# A nanobody against a bacterial methyltransferase

The nanobody covers a surface of a bacterial methyltransferase where a strand runs between helices, mixing charged side chains with nonpolar patches.

Target sequence: MTKAEIILWSKLKGKQLNGLKFRRQYGINNYVVDFYCPELRLAIEVDGDVHSYNSRINYDKQRQRDIEALGIKVLRYTNNDVIKNLEGVLNDIITTTSHSPPSQGGDKRKGK

Starting nanobody: QVQLQESGGGLVQAGGSLRLSCAASGRTFSSYRMGWFRQAPGKEREFVTAINGTGSFTNYADSVKGRFTISRDNAKNTAYLQMNSLKPEDTAVYYCAGSTGYYYHSPEFYDYWGQGTQVTVSS

Predicted starting complex, target first:
């Protein structure tokens, strides 16, 4: 694991992020994603930010399309995003995927 | 189905400032990730900055960090790029881009593009 992956995992492991279970190095068909949350059907990738990406762009697009075709969302961050803005990355994960709360219709205890 | 229109470009002396706006038409602007890219003549389009739908996450290319600030006003369906301490190297056509996806660094993952606005920084 890269430094950025270690840092992000330290905040995802043990259901630390909103009680969600994340798994590392998770297999999806023929691909392995850095982190995966089954409950949200969410894959998270932490990419290197200095590689020659021209020859990899087509592969990365096809890989992402294949994963998304299974109904899985893909969030992608650079190493620098994680290292230099970890709180922003965690907030983005929460904001992007907390859109469908468990329905608690009729529970209005707060106003009582 | 989103249309994007940039404004605010122009000619400015080095050390100066400009504020670019990206007005979006269509529904659900707050669900779009927005990015700014730029392209100088003869060069590839390069990433400048991006912001998520709520504004809680931003990132910047190293070459502009500390000088440029992305923001958005979801009530006005508009994203902004405040550019300070401009350098001749910042001269380019600036494009705003939007995506419903969750990746913001590479232009090929953005679905919607404006026509661009020219920023020219004279020495």
């Amino acid at each position: 694991m890269t430094k950025a992956e270690i840092i992000l995992w330290s905040k995802l492991k043990g259901k630390q992020l909103n009680g969600l279970k994340f798994r590392r190095q998770y297999g999806i068909n023929n691909y392995v994603v850095d982190f995966y949350c089954p409950e949200l059907r969410l894959a998270i990738e932490v990419d290197g930010d200095v590689h020659s990406y021209n020859s990899r762009i087509n592969y990365d697009k096809q890989r992402q399309r294949d994963i998304e075709a299974l109904g899985i969302k893909v969030l992608r961050y650079t190493n620098n995003d994680v290292i230099k803005n970890l709180e922003g990355v965690l907030n983005d994960i929460i904001t992007t995927t907390s859109h469908s709360p468990p329905s608690q219709g009729g529970d209005k205890r707060k106003g009582k | 189905q989103v249309q994007l229109q940039e404004s605010g470009g122009g000619l400015v002396q080095a050390g100066g400032s400009l504020r670019l706006s990206c007005a979006a038409s269509g529904r659900t602007f707050s669900s779009y990730r927005m990015g700014w890219f730029r392209q100088a003549p003869g060069k590839e389009r390069e990433f400048v900055t991006a912001i998520n739908g709520t504004g809680s996450f931003t990132n910047y290319a190293d070459s502009v960090k500390g000088r440029f600030t992305i923001s958005r006003d979801n009530a006005k369906n508009t994203a902004y790029l405040q550019m300070n301490s401009l350098k001749p190297e910042d001269t380019a056509v600036y494009y705003c881009a939007g995506s419903t996806g969750y990746y913001y660094h590479s232009p090929e993952f953005y679905d919607y593009w404006g026509q661009g606005t020219q920023v020219t920084v004279s020495s």

All structures and outcomes here are computed predictions, untested by experiment. Numbering is sequential along each chain and follows no antibody scheme. Every trial mutates the working design, the best nanobody so far.

## Trial 1

Problem: What follows from N to S at position 59, Y to V at 102 and S to V at 106? Binder N59 hydrogen-bonds to target D81, and S106 has no stable partner. Binder Y102 lies against target K73, V74, L75 and T96, pairing backbones with R76.

Solution: The modelled interaction gets stronger, and this becomes the working design. S59 keeps the D81 bond, while V102 keeps the backbone pairing and touches target Q64, V74 and L75. V106 stays free, and binder R33 loses its salt bridge to target D92. Valine may suit the strand-like pairing, though no mutation is isolated.

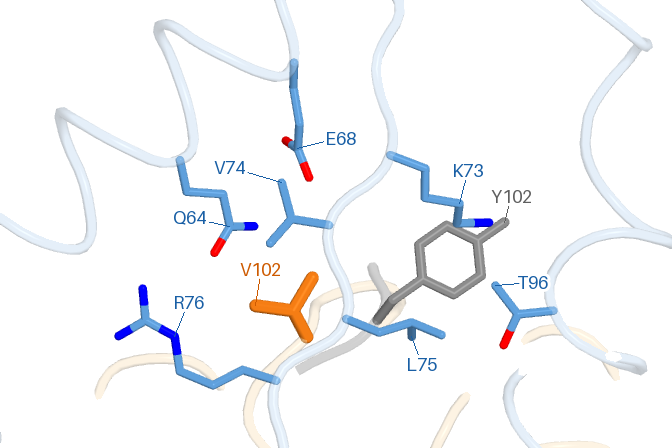
Y to V at position 102, old side chain gray and new orange, with target residues including Q64, V74 and R76 in blue. Only one of the repeated predictions is pictured each time, with dashes for its possible hydrogen bonds; some don't hold up in repeat predictions, and the text doesn't count them.

## Trial 2

Problem: How do T to I at position 54, S to T at 56 and F to M at 57 fare? In CDR2, T54 rests on target T95, S56 grazes that helix, and F57 nestles against target Y77, D81, G88, V89 and D92.

Solution: The modelled interaction gets much weaker, with no reliable placement of the nanobody. Flexible methionine may be a poor substitute for the flat ring.

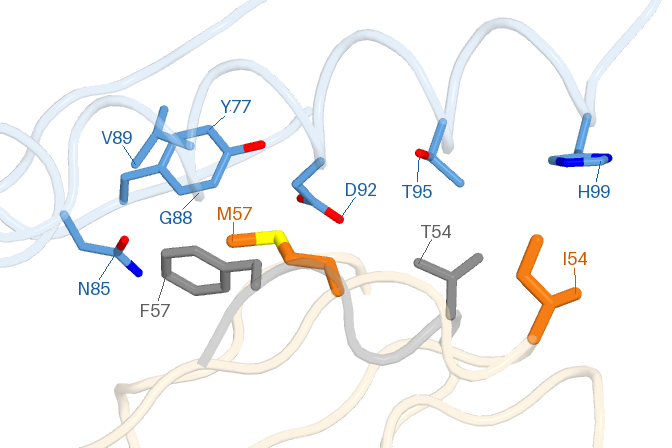
F to M at position 57 and T to I at 54, near target Y77, V89 and T95.

## Trial 3

Problem: What about N to R at position 52, H to K at 105 and V to Y at 106? Binder N52 hydrogen-bonds to target D92, H105 touches target T78 and bonds to D81, and V106 is free.

Solution: A far weaker modelled interaction results, without a dependable binding geometry. Despite the nearby acids, long positive side chains may not fit these close polar contacts.

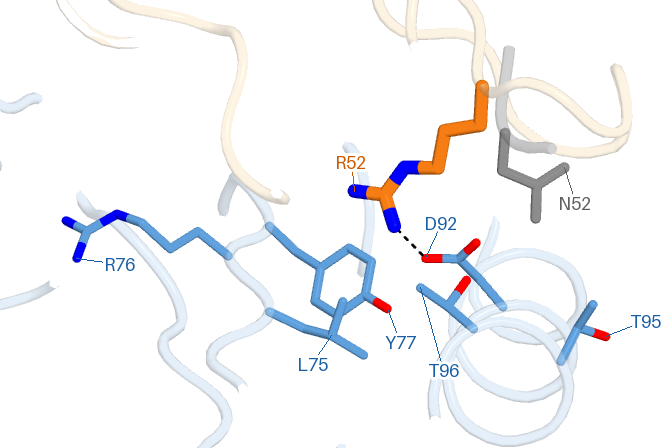
N to R at position 52, near target Y77 and D92.

## Trial 4

Problem: What if N to R at position 52 accompanies F to L at 57 and V to G at 106? Binder N52 bonds to target D92, F57 covers the patch around target V89, and V106 lacks a partner.

Solution: The modelled interaction weakens sharply, and the arrangement is uncertain. Losing either the asparagine's bond or the aromatic ring could be responsible.

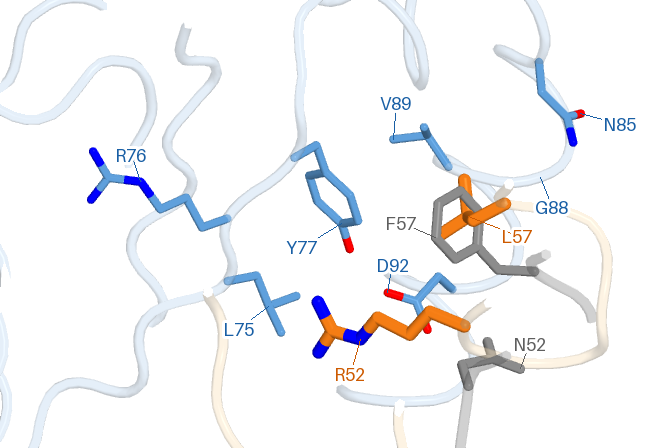
F to L at position 57 and N to R at 52, near target Y77, V89 and D92.

## Trial 5

Problem: What comes of R to A at position 33, H to R at 105 and E to S at 108? Binder R33 brushes target L75 and T96, and H105 meets target T78 and D81. Binder E108 touches target I57 and has a backbone hydrogen bond to K61.

Solution: The modelled interaction gets weaker. A33 has no lasting contact, R105 keeps only T78, and S108 keeps only the K61 bond. The lost D81 bond and I57 packing may both matter.

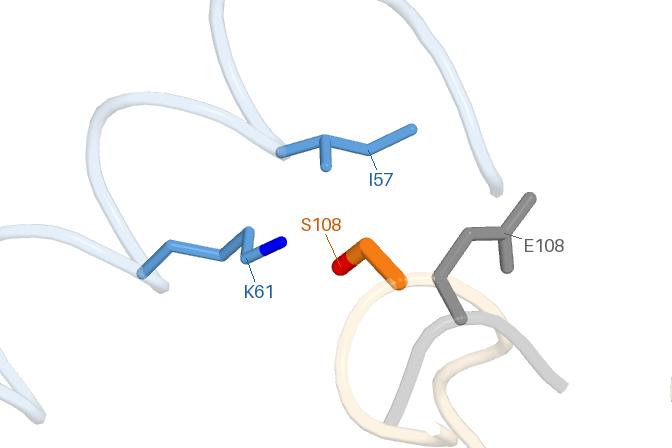
E to S at position 108, beside target I57 and K61.

## Trial 6

Problem: What do T to S at position 58 and H to N at 105 do? Binder T58 makes a backbone hydrogen bond to target N85, while H105 engages target T78 and D81.

Solution: They weaken the modelled interaction. S58 only skims N85, and N105 only skims T78, suggesting that the smaller residues sit less snugly.

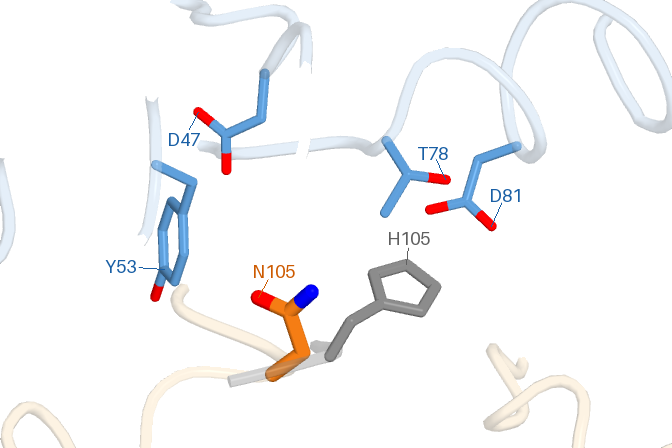
H to N at position 105, near target T78 and D81.

## Trial 7

Problem: What happens with T to S at position 54, S to N at 59 and V to Y at 102? Binder T54 touches target T95, S59 bonds to target D81, and V102 pairs backbones with target R76.

Solution: The modelled interaction comes out weaker. S54 hardly reaches T95, N59 still bonds to D81, and Y102 touches target V74 and L75 without the backbone pairing. The two reversions hint that position 59 or 102 contributed to the earlier gain, although S54 clouds the comparison.

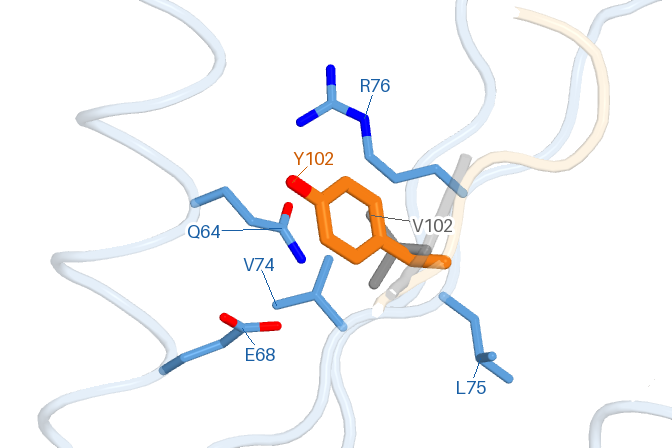
V to Y at position 102, near target V74, L75 and R76.

## Trial 8

Problem: How does the design take S to G at position 59, V to W at 102 and Y to D at 103? Binder S59 bonds to target D81, while V102 and Y103 both meet target R76.

Solution: Its modelled interaction is weaker, and no convincing complex emerges. Tryptophan may crowd the strand, and aspartate lacks a ring to lay against arginine.

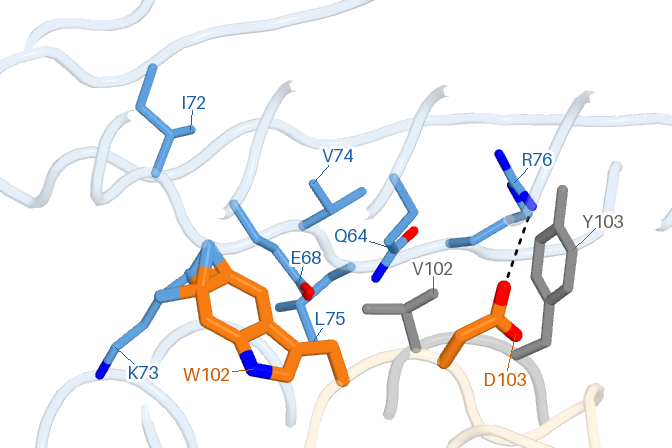
V to W at position 102 and Y to D at 103, near target V74 and R76.

## Trial 9

Problem: Where do S to L at position 56, H to S at 105 and V to G at 106 lead? Binder S56 grazes target G88, N91, D92 and T95, H105 meets target T78 and D81, and V106 is free.

Solution: The modelled interaction becomes far weaker, leaving the placement unresolved. Losing histidine is a plausible cause, since every trial replacing it has fared worse.

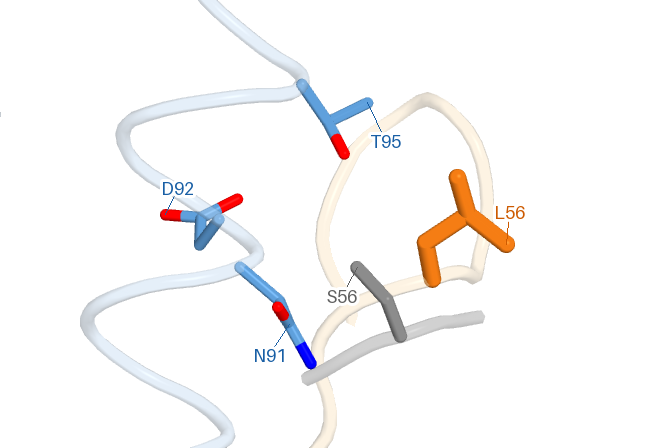
S to L at position 56, near target N91, D92 and T95.

## Trial 10

Problem: What is the effect of S to D at position 30, S to A at 31 and F to Y at 57? Binder S30 brushes target H99, S31 has no partner, and F57 covers the patch around target V89.

Solution: The modelled interaction is essentially unchanged, and the mutations are not kept. Y57 preserves the ring's contacts and adds a bond to target D81, while D30 and A31 sit free. Binder N52 loses its packing against target D92, perhaps offsetting that bond.

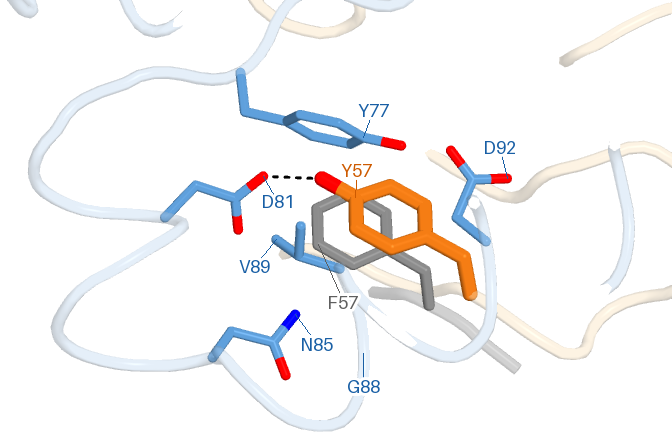
F to Y at position 57, near target Y77, D81 and V89.

## Trial 11

Problem: What about F to R at position 57, V to S at 106 and E to D at 108? Binder F57 lies over target G88 and V89, V106 is free, and E108 meets target I57 and K61.

Solution: The modelled interaction weakens greatly, with no trustworthy geometry. Placing arginine's charge on a partly nonpolar patch is probably costly.

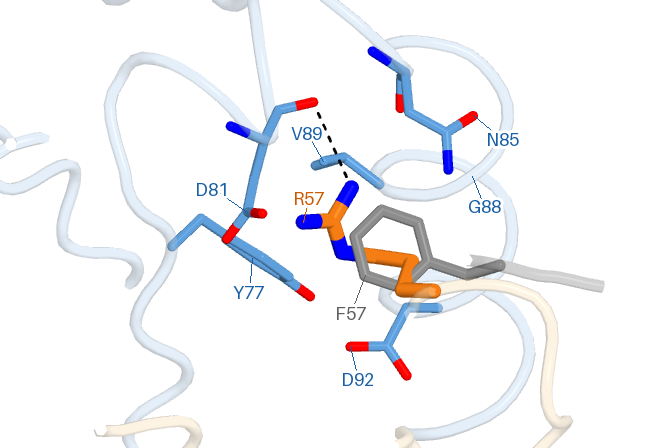
F to R at position 57, near target Y77, V89 and D92.

## Trial 12

Problem: How do S to T at position 56, F to Y at 57 and V to T at 102 combine? Binder S56 and F57 face the helix carrying target D92, while V102 lies along target V74 to R76.

Solution: Together they give a weaker modelled interaction. The nanobody shifts, and both threonines make only glancing contact. Y57 bonds to target D81 but leaves Y77 and V89, and binder D62 loses its salt bridge to target K84. Since Y57 is tolerated in trial 10, the threonines seem likelier causes.

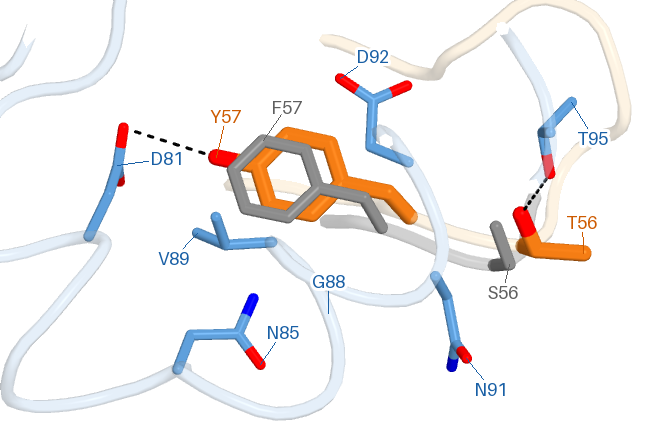
F to Y at position 57 and S to T at 56, near target D81, D92 and T95.

## Trial 13

Problem: What follows from R to Y at position 33 and T to R at 100? Binder R33 only brushes target L75 and T96, and T100 has no stable partner.

Solution: The modelled interaction strengthens, and both mutations join the working design. Y33 rests against target D92 and hydrogen-bonds to it, while R100 stays free. Binder Y104 trades its bond to target D92 for packing and a backbone bond at T78, and binder D62 bonds to target N80. This rearranged network may explain the gain.

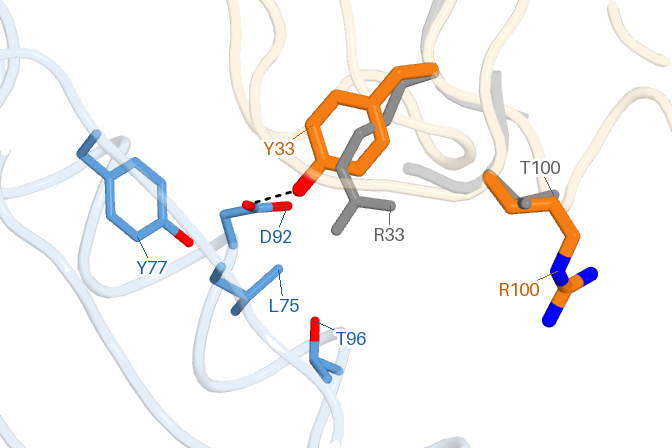
R to Y at position 33 and T to R at 100, with target L75, D92 and T96.

## Trial 14

Problem: What comes of S to V at position 56, G to T at 101 and P to A at 107? Binder S56 now hydrogen-bonds to target T95, while G101 and P107 make no lasting contact.

Solution: The modelled interaction gets much stronger, and all three mutations are carried forward. The nanobody shifts, with V56 against target D92 and T95. Binder V102, Y103 and F109 gain packing on target R76, D60 and I57 respectively, although Y33 loses its D92 bond and V102 leaves target L75. T101 and A107 remain free but may reshape CDR3, so V56 cannot take sole credit.

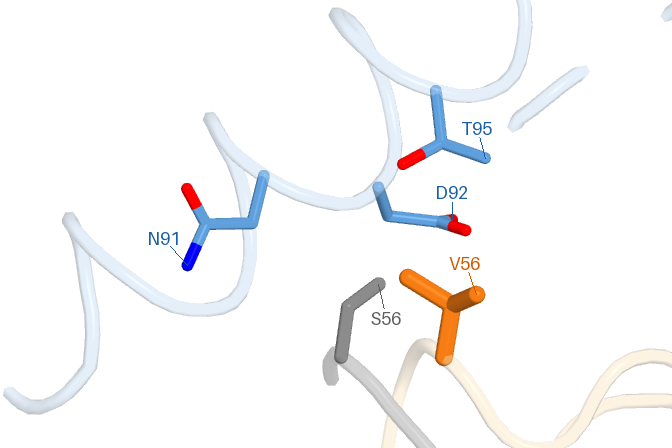
S to V at position 56, near target N91, D92 and T95.

## Trial 15

Problem: What do V to M at position 102, E to N at 108 and F to L at 109 do? Binder V102 touches target R76, E108 meets target I57 and K61, and F109 spans target I57, D60 and K61.

Solution: They leave the modelled interaction far weaker. M102 touches target V74 and L75 instead, N108 loses the K61 bond, and L109 misses D60. CDR3 apparently fits both strand and helix less well.

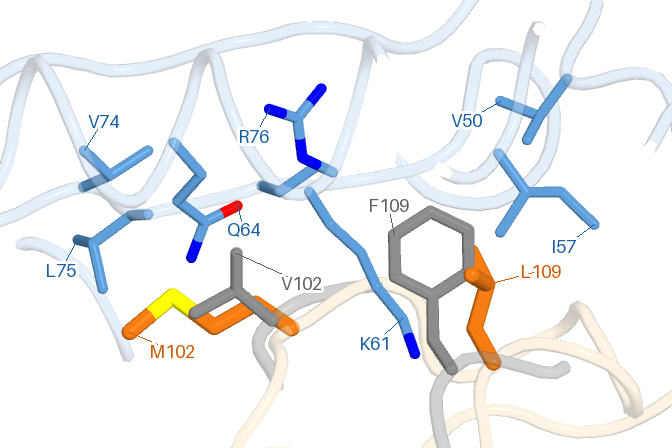
F to L at position 109 and V to M at 102, near target I57, K61 and V74.

## Trial 16

Problem: What happens with Y to S at position 104, E to H at 108 and F to L at 109? Binder Y104 lies against target Y77 and T78, bonding to the T78 backbone and D81. Binder E108 and F109 cover target I57 and K61.

Solution: The modelled interaction is much weaker. The nanobody moves, S104 merely grazes target R76, L109 slides to target Q64 and R76, and binder V56 loses its packing. H108 gains a bond to target D60, seemingly too little to compensate.

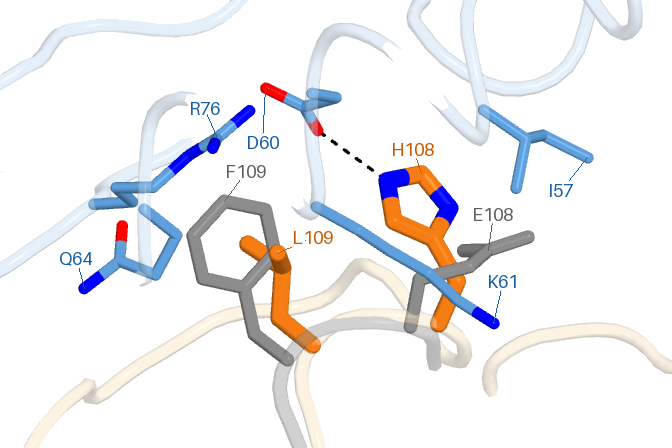
E to H at position 108 and F to L at 109, near target D60, K61 and Q64, with the old binder overlaid on the new pose.

## Trial 17

Problem: How do V to W at position 102, Y to M at 104 and V to D at 106 fare? Binder V102 touches target R76, Y104 engages target Y77, T78 and D81, and V106 skims target S52.

Solution: A far weaker modelled interaction follows, with no credible placement. Methionine cannot reproduce tyrosine's hydrogen bonds, and tryptophan may again be too bulky.

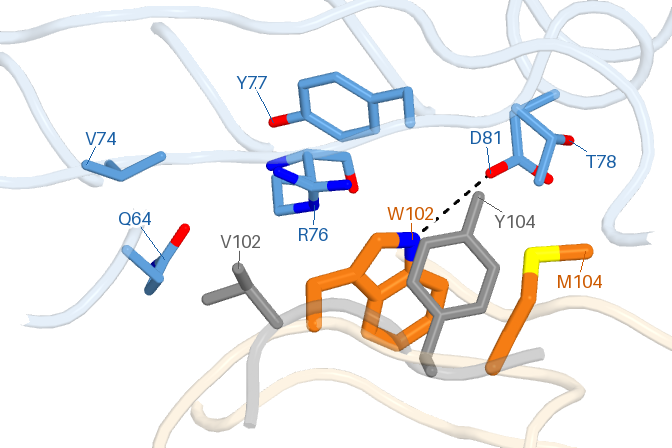
V to W at position 102 and Y to M at 104, near target R76, T78 and D81.

## Trial 18

Problem: What about S to N at position 59 and V to S at 106? Binder S59 bonds to target D81, and V106 lightly touches target S52.

Solution: The modelled interaction weakens sharply, and the complex is poorly defined. The contacts do not explain this, since N59 bonds to D81 in earlier designs.

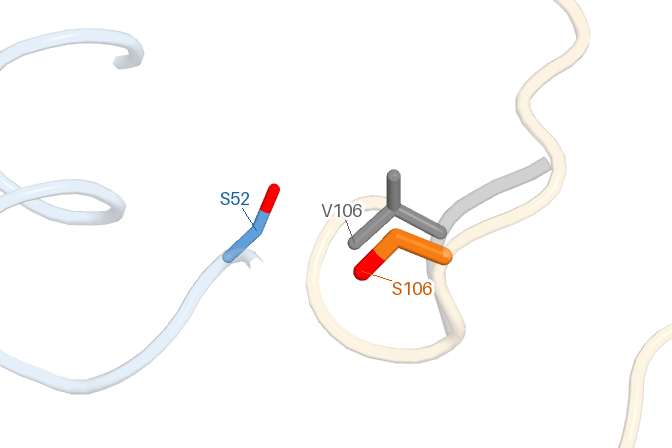
V to S at position 106, near target S52, with the variant overlaid on the earlier design's pose.

## What the target wants

The best design comes from trial 14, with a predicted interaction far stronger than the starting nanobody's.

Final sequence: QVQLQESGGGLVQAGGSLRLSCAASGRTFSSYYMGWFRQAPGKEREFVTAINGTGVFTSYADSVKGRFTISRDNAKNTAYLQMNSLKPEDTAVYYCAGSRTVYYHVAEFYDYWGQGTQVTVSS

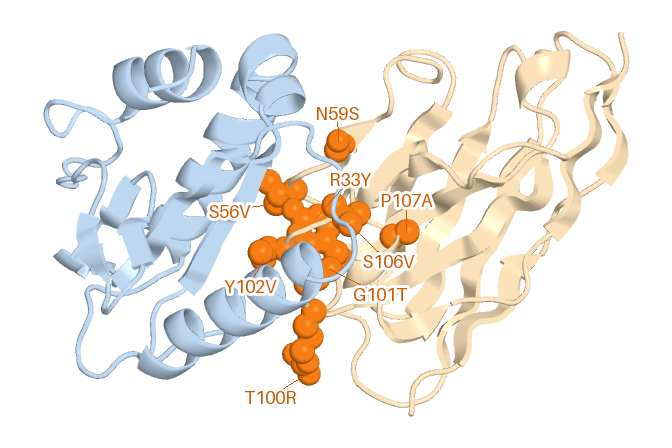
The final complex, target pale blue and binder pale orange, with side chains that differ from the start as orange spheres.

In CDR2, the predictions favor an aromatic ring at 57 over target Y77, G88 and V89, with valine beside it at 56. Compact polar residues surround them: binder N52, T58 and S59 bond to target D92, N85 and D81 respectively. Framework D62 adds a salt bridge to target K84.

In CDR3, they favor valine at 102 and tyrosine at 103 against target R76, tyrosine at 104 and histidine at 105 around target T78, and E108 and F109 on the helix bearing target I57 and K61.

They disfavor arginine at 52, nonaromatic residues at 57, 104 or 109, bulky side chains at 102, and replacing H105. Because the mutations come in groups, each of these preferences remains an inference.